# An antibody against a pentapeptide repeat protein

The starting design is an antibody Fv, with heavy (HC) and light (LC) chains, that sits against a mostly loop-built surface of a gammaproteobacterial pentapeptide repeat-containing protein. Residues are numbered sequentially along each chain.

Target: MSLRFPDDPLYQLIRDEKIKEFNQQRESVDSIDFHECDFRGLDLRGLNADGINFDGCYFRATDLRGIDFSKASLDGASLASAQISGCFFPKNINALEVYVSVEKGIRMRGR

Starting design: VH: EVQLVQSGAEVKKPGASVKVSCKASGYTFTYSLMYWVRQAPGQGLEWIGEIAPKRGIKNFNEKFKSRATLTVDTSTSTAYLELSSLRSEDTAVYYCARYGPDVYWGQGTLVTVSS VL: DIQMTQSPSSLSASVGDRVTITCKASQNVYSALAWFQQKPGKAPKGLIYSASSLESGVPSRFSGSGSGTDFTLTISSLQPEDFATYYCQQSEYSTITFGQGTKVEIK

The predicted pose of the binder on its target:
Amino acid sequence: MSLRFPDDPLYQLIRDEKIKEFNQQRESVDSIDFHECDFRGLDLRGLNADGINFDGCYFRATDLRGIDFSKASLDGASLASAQISGCFFPKNINALEVYVSVEKGIRMRGR
Amino acid sequence: EVQLVQSGAEVKKPGASVKVSCKASGYTFTYSLMYWVRQAPGQGLEWIGEIAPKRGIKNFNEKFKSRATLTVDTSTSTAYLELSSLRSEDTAVYYCARYGPDVYWGQGTLVTVSS
Amino acid sequence: DIQMTQSPSSLSASVGDRVTITCKASQNVYSALAWFQQKPGKAPKGLIYSASSLESGVPSRFSGSGSGTDFTLTISSLQPEDFATYYCQQSEYSTITFGQGTKVEIK
Repeated sequence: MSLRFPDDPLYQLIRDEKIKEFNQQRESVDSIDFHECDFRGLDLRGLNADGINFDGCYFRATDLRGIDFSKASLDGASLASAQISGCFFPKNINALEVYVSVEKGIRMRGR
Repeated sequence: EVQLVQSGAEVKKPGASVKVSCKASGYTFTYSLMYWVRQAPGQGLEWIGEIAPKRGIKNFNEKFKSRATLTVDTSTSTAYLELSSLRSEDTAVYYCARYGPDVYWGQGTLVTVSS
Repeated sequence: DIQMTQSPSSLSASVGDRVTITCKASQNVYSALAWFQQKPGKAPKGLIYSASSLESGVPSRFSGSGSGTDFTLTISSLQPEDFATYYCQQSEYSTITFGQGTKVEIK
């Protein structure tokens, strides 16, 4: 994987599962680019995903329940065995792409 | 420093079960996937499965899914692999490993299954 | 399941030699490819993650390259402590799989 573990303080808050702190601190930045970052195995429930670039991210075995990704990007992200009930996904990602990614780990194609 | 310390060697008869423990220290146990891998004598590495400790989300190699159980005890930072219905071909060294950019392995637990 | 095929299965080389080990995936694994070293009687040790990134503390004589289905581990100048078996591993898909291993023997 070309997966990243950047030294970005915002990314590190998510790695530490400090989701409320992340949601507060992100308000002071214009854009958040987490492309190709590794999030596997984390509990991300409650994350504010608006405007975040998650392209190519790896969410293997991640708890994503209830997250609204409709204003994020997820092109090429992998959801292998992630928990996704209650998520909204960006309009450019077909529901079958989501299903197959959860079941097989295949990266989602955006249109 | 990250350390994974596994339980001692086991000798079992066919049809029995074994439970291998893996006690973690030196990192926040709930923030990393724990892998389980085995290696039969003279053979390569075989992935058994993984567990995300905080939520208990699991993935298994289909070969083991019906016989393997992965659990954790977060209060003791310990992961467990239980393998049931043992056969002679299950004789192997069993490893736990913590996922990350730097992967850390336990020392291994030899499980011998013999009549 | 994704099969990972390593070549060669074993090799003998002298100290100072450049050693190349290949790993071929049966399907596209992008860059979700790791390399591990295992010495006799020891647990495996991580070398390379994400196809080409060195783990902390790994000597710079080790390098990884490739993407998709074809990957290479290179040891630029073999040292006596590099006697070991090397495994590739893919983690792109739900089932993680290893190559069968390549045993490197020092002449």

The HC covers target Arg40 and Gly41 and forms salt bridges with Glu17, Asp43, Arg60 and Asp63. The LC meets target Tyr58, Arg60 and Arg107. All structures and effects on binding here are computed, not measured. Each mutant is compared with the baseline, the best design so far.

## Around target Arg40 and the N-terminus

Q: What does HC L33N do?

A: It is predicted to be harmful. HC Leu33 rests against target Arg40 and Gly41, and a nonpolar side chain may suit that spot. The mutant has no reliable pose, however, so its contacts cannot explain the result.

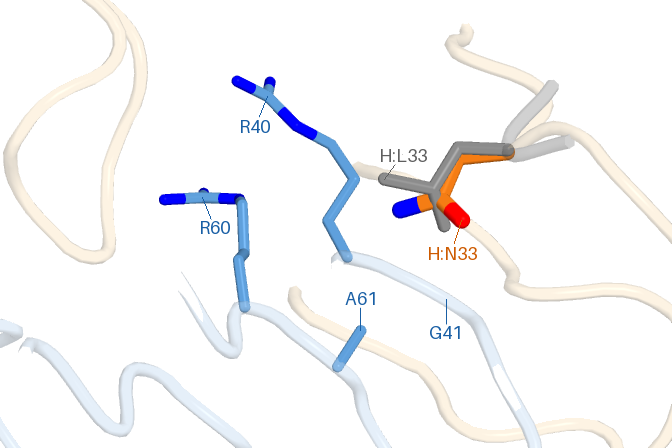
HC L33N near target Arg40, Gly41, Arg60 and Ala61, with the old side chain gray, the new one orange and target residues blue. These views use one predicted model apiece and draw its polar contacts as dashes; some don't hold up in repeat predictions, and the text doesn't count them.

Q: What about LC S50G?

A: The prediction is harmless, with little change. Serine and glycine both only graze target Ser2 and Leu3, so there is probably little to lose. The baseline stays.

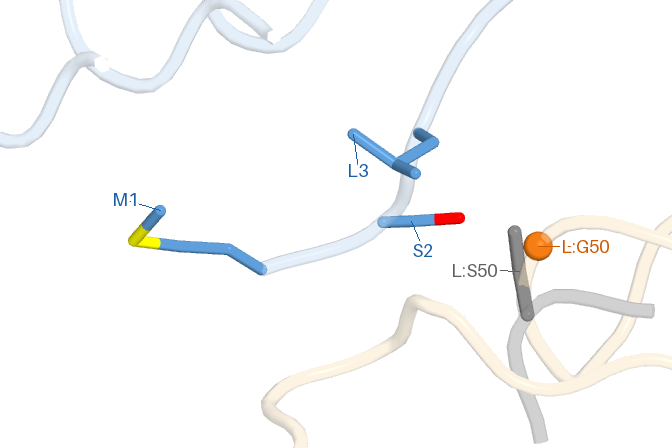
LC S50G near target Met1, Ser2 and Leu3.

Q: How does HC G100P fare?

A: This edit is predicted to be helpful and enters the baseline. The glycine has no lasting contact, whereas proline lies against target Phe5 and Arg40. Its ring adds nonpolar surface and may stiffen the loop. That apparently outweighs shifts elsewhere, including HC Tyr99 losing its hold on target Asp38.

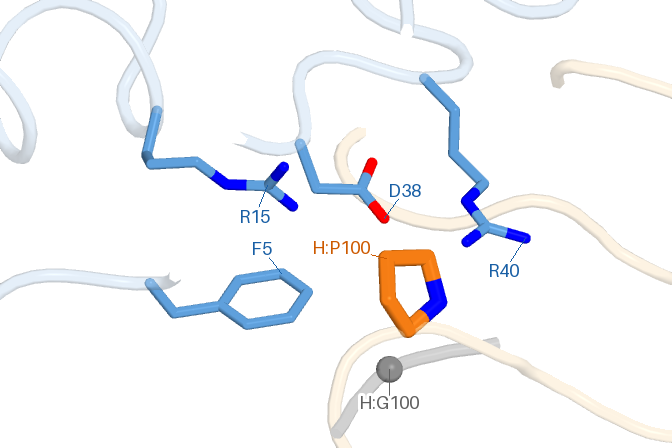
HC G100P near target Phe5, Arg15, Asp38 and Arg40.

Q: What follows from HC Y35R/Y99H?

A: The pair is predicted to be harmful. HC Tyr35 hydrogen-bonds to target Arg40, but its replacement brings positive charge close to Arg40 and Arg60. HC His99 trades tyrosine's packing against Arg40 for a hydrogen bond. Repulsion is a plausible cause, though neither edit is tested alone.

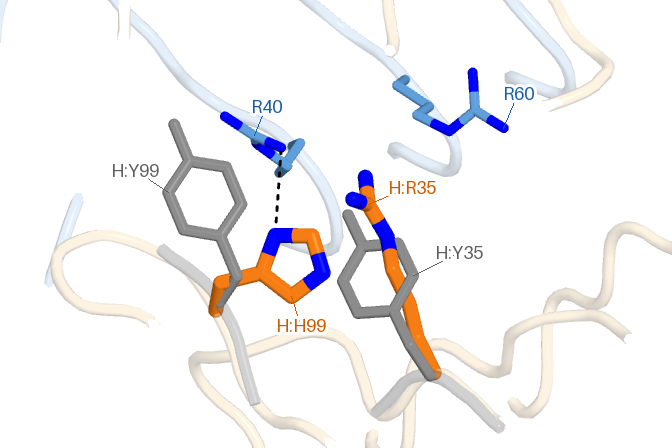
HC Y35R/Y99H near target Arg40 and Arg60.

Q: And LC S91D/I96D?

A: Together they are predicted to be helpful, and both are carried forward. LC Asp91 keeps serine's backbone hydrogen bond to target Tyr58, adds one to Arg60 and forms a salt bridge with Arg40. LC Asp96 replaces isoleucine's packing against Arg60 with a salt bridge. The carboxylates probably complement this positive patch, though their separate shares are unknown.

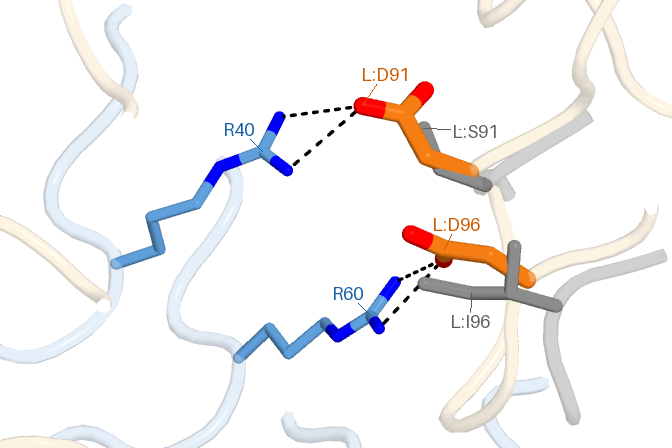
LC S91D/I96D near target Arg40 and Arg60.

## Target Arg15 to Glu17

Q: What happens with HC Y31V?

A: Valine is predicted to be helpful and joins the baseline. Tyrosine's hydrogen bond to the backbone of target Asp16 disappears, but the backbone bond to Arg15 and the packing against Asp16 and Glu17 remain. Valine also touches target Leu42, suggesting that a compact nonpolar group fits better here.

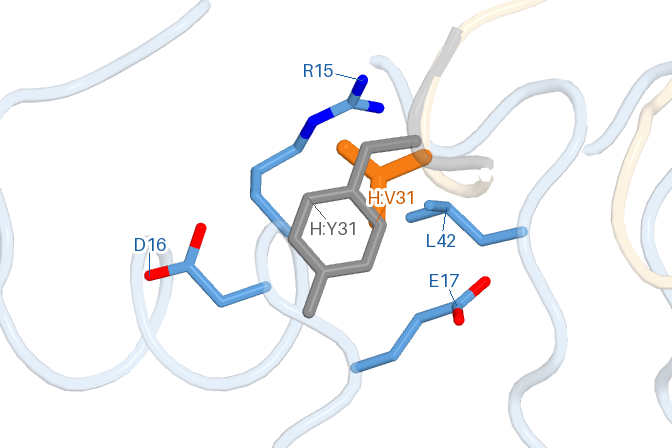
HC Y31V near target Arg15, Asp16, Glu17 and Leu42.

## Around target Arg107

Q: What is the effect of LC E92R?

A: It is predicted to be very harmful. LC Glu92 makes a salt bridge with target Arg107 and a backbone hydrogen bond to Tyr58. Arginine loses these and sets like charges side by side. Packing against Tyr58 and Arg107 and a hydrogen bond to target Ser78 apparently cannot compensate.

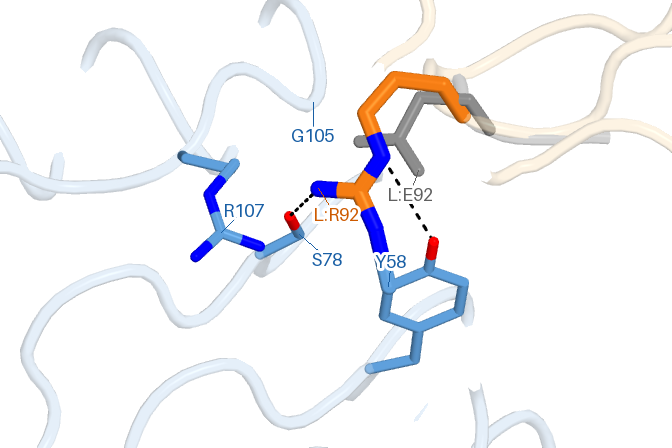
LC E92R near target Tyr58, Ser78, Gly105 and Arg107.

Q: Where does LC Y30D lead?

A: This one is predicted to be harmless, but no gain. Tyrosine's packing against target Arg107 gives way to a salt bridge, plus a hydrogen bond to the backbone of Met1. These may merely repay the lost packing and the cost of shedding water. LC Tyr30 stays.

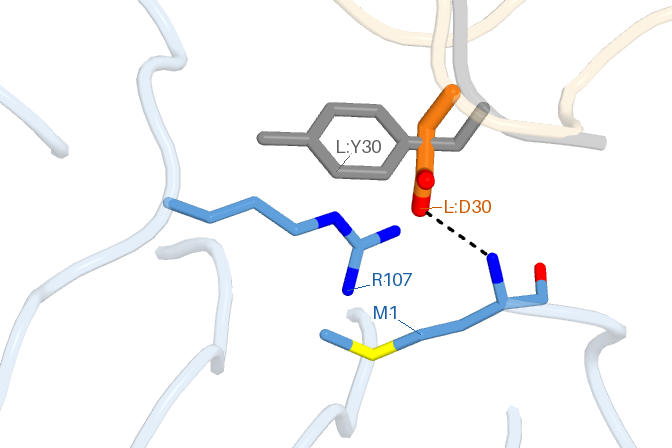
LC Y30D near target Met1 and Arg107.

Q: And LC Y30F?

A: Harmless is again the prediction, and the baseline stands. Phenylalanine leans on target Arg107 as tyrosine does, so the hydroxyl seems dispensable.

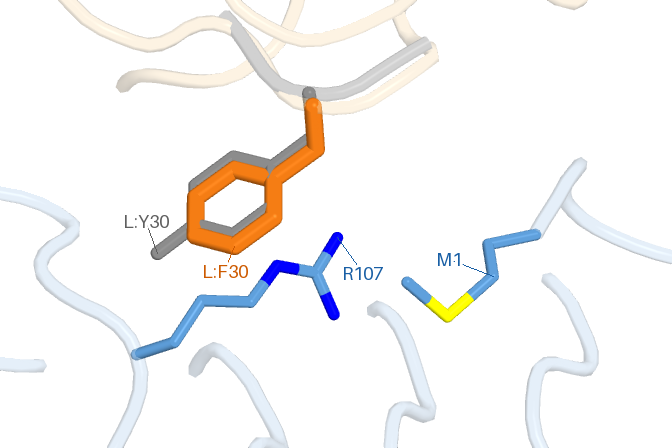
LC Y30F near target Met1 and Arg107.

## Target Gly41 and the Ser81 and Lys104 region

Q: What comes of HC A52L/Y99M?

A: The mutant is predicted to be severely harmful. HC Leu52 touches target Gly41 as alanine does, but HC Met99 gives up tyrosine's contact with Arg40. HC Val31 also loses target Arg15, Asp16 and Leu42. Crowding by leucine, loss of the aromatic ring, or both could be responsible.

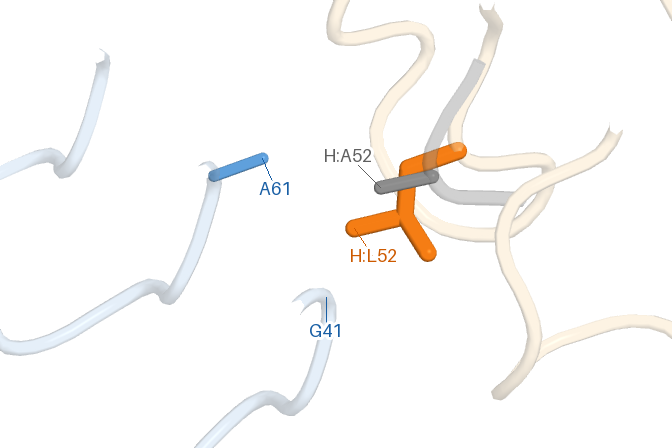
HC A52L near target Gly41 and Ala61.

Q: What does LC S94T change?

A: Very little: it is predicted to be harmless. Serine's backbone hydrogen bond to target Arg60 is replaced by threonine's packing against Ala80 and Lys104, apparently an even trade. The baseline keeps serine.

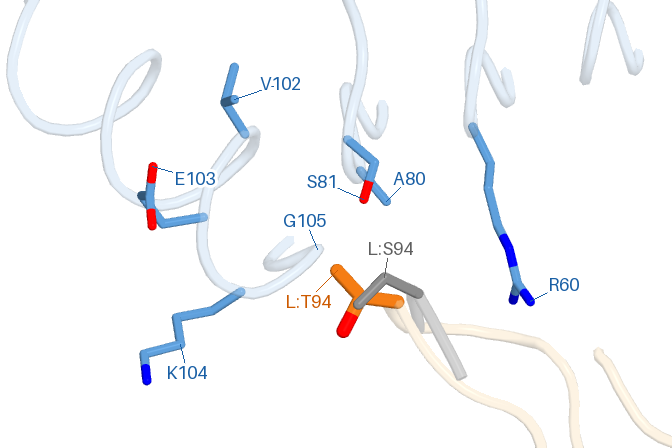
LC S94T near target Arg60, Ala80, Ser81 and Val102 to Gly105.

Q: How about HC N59T/LC S94W?

A: This combination is predicted to be harmful. HC Thr59 preserves asparagine's hydrogen bond to target Ser81. LC Trp94 loses the backbone bond to Arg60 and lies against Lys104, while LC Tyr93 moves from target Gly105 to Ile106. Threonine at LC 94 loses the same bond harmlessly, so tryptophan's bulk is a likelier suspect, though the HC edit cannot be excluded.

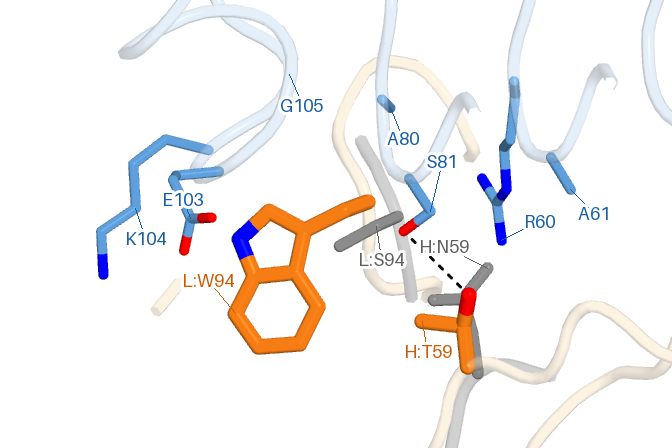
HC N59T/LC S94W near target Arg60, Ala61, Ala80, Ser81 and Glu103 to Gly105.

## The light chain at target Arg40 and Met1

Q: What does LC D91I do?

A: The edit is predicted to be harmful. Isoleucine retains the backbone hydrogen bonds to target Tyr58 and Arg60 but cannot form aspartate's salt bridge with Arg40. As the only edit, it suggests that the carboxylate itself matters.

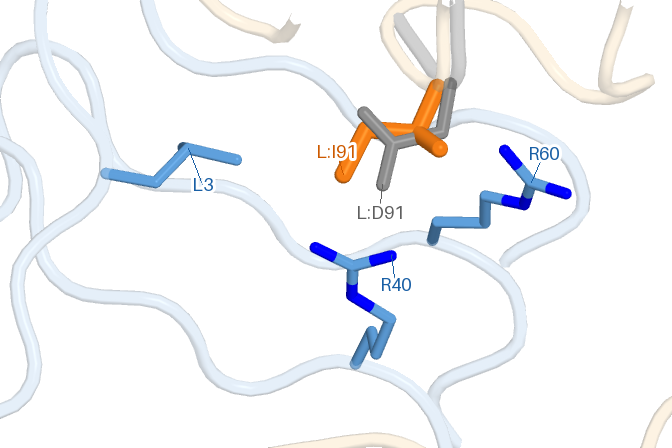
LC D91I near target Leu3, Arg40 and Arg60.

Q: And LC S31L?

A: Leucine is predicted to be harmless, without benefit, and is not kept. It extends serine's contact with target Met1 to Ser2, but a probably flexible chain end may offer little reward.

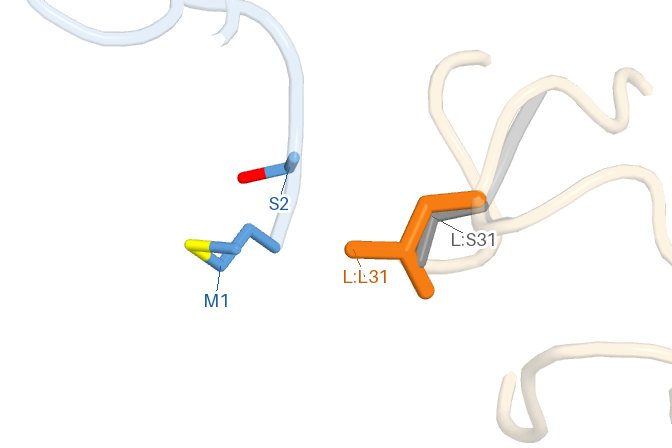
LC S31L near target Met1 and Ser2.

Q: How does HC T30S/LC D91T turn out?

A: The two together are predicted to be harmful. Either residue at HC 30 only brushes target Glu17 and Gly41. LC Thr91 keeps the backbone bonds but loses the Arg40 salt bridge, although HC Tyr99 gains a hydrogen bond to that arginine. Given the isoleucine result, the missing charge is the likelier cause.

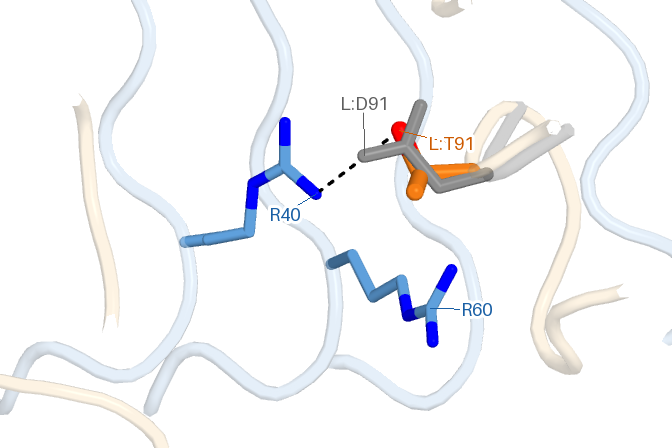
LC D91T near target Arg40 and Arg60.

## The interface as a whole

The best design carries HC Y31V/G100P and LC S91D/I96D. It is predicted to bind far better than the start, with a confidently modelled interface.

Final design: VH: EVQLVQSGAEVKKPGASVKVSCKASGYTFTVSLMYWVRQAPGQGLEWIGEIAPKRGIKNFNEKFKSRATLTVDTSTSTAYLELSSLRSEDTAVYYCARYPPDVYWGQGTLVTVSS VL: DIQMTQSPSSLSASVGDRVTITCKASQNVYSALAWFQQKPGKAPKGLIYSASSLESGVPSRFSGSGSGTDFTLTISSLQPEDFATYYCQQDEYSTDTFGQGTKVEIK

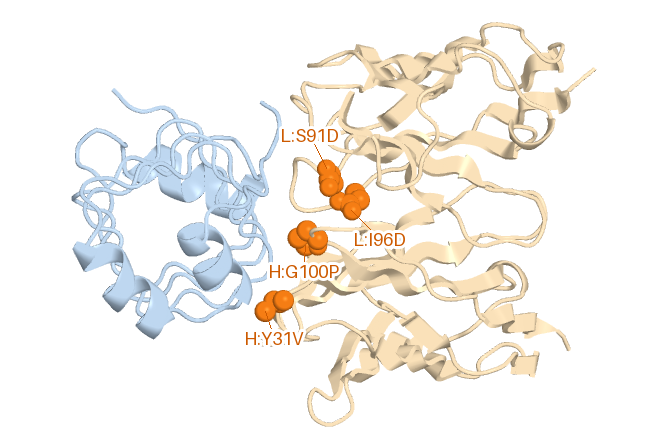
The final complex, with the target pale blue, the binder pale orange and side chains that differ from the start as orange spheres.

The predictions favor acidic side chains facing the target's arginines: LC Asp91 at Arg40, LC Glu92 at Arg107, and LC Asp96, tested only in a pair, alongside HC Glu50 at Arg60. They also favor compact nonpolar packing, with HC Val31 by target Leu42, HC Pro100 on Phe5 and Arg40, and HC Leu33 over Arg40 and Gly41. LC 30, 31 and 50 tolerate the changes tried.

The predictions argue against putting positive charge near these arginines or removing the acid at LC 91. Less certainly, because those edits come in pairs, they discourage bulk at HC 52 or LC 94 and replacing HC Tyr35 or Tyr99.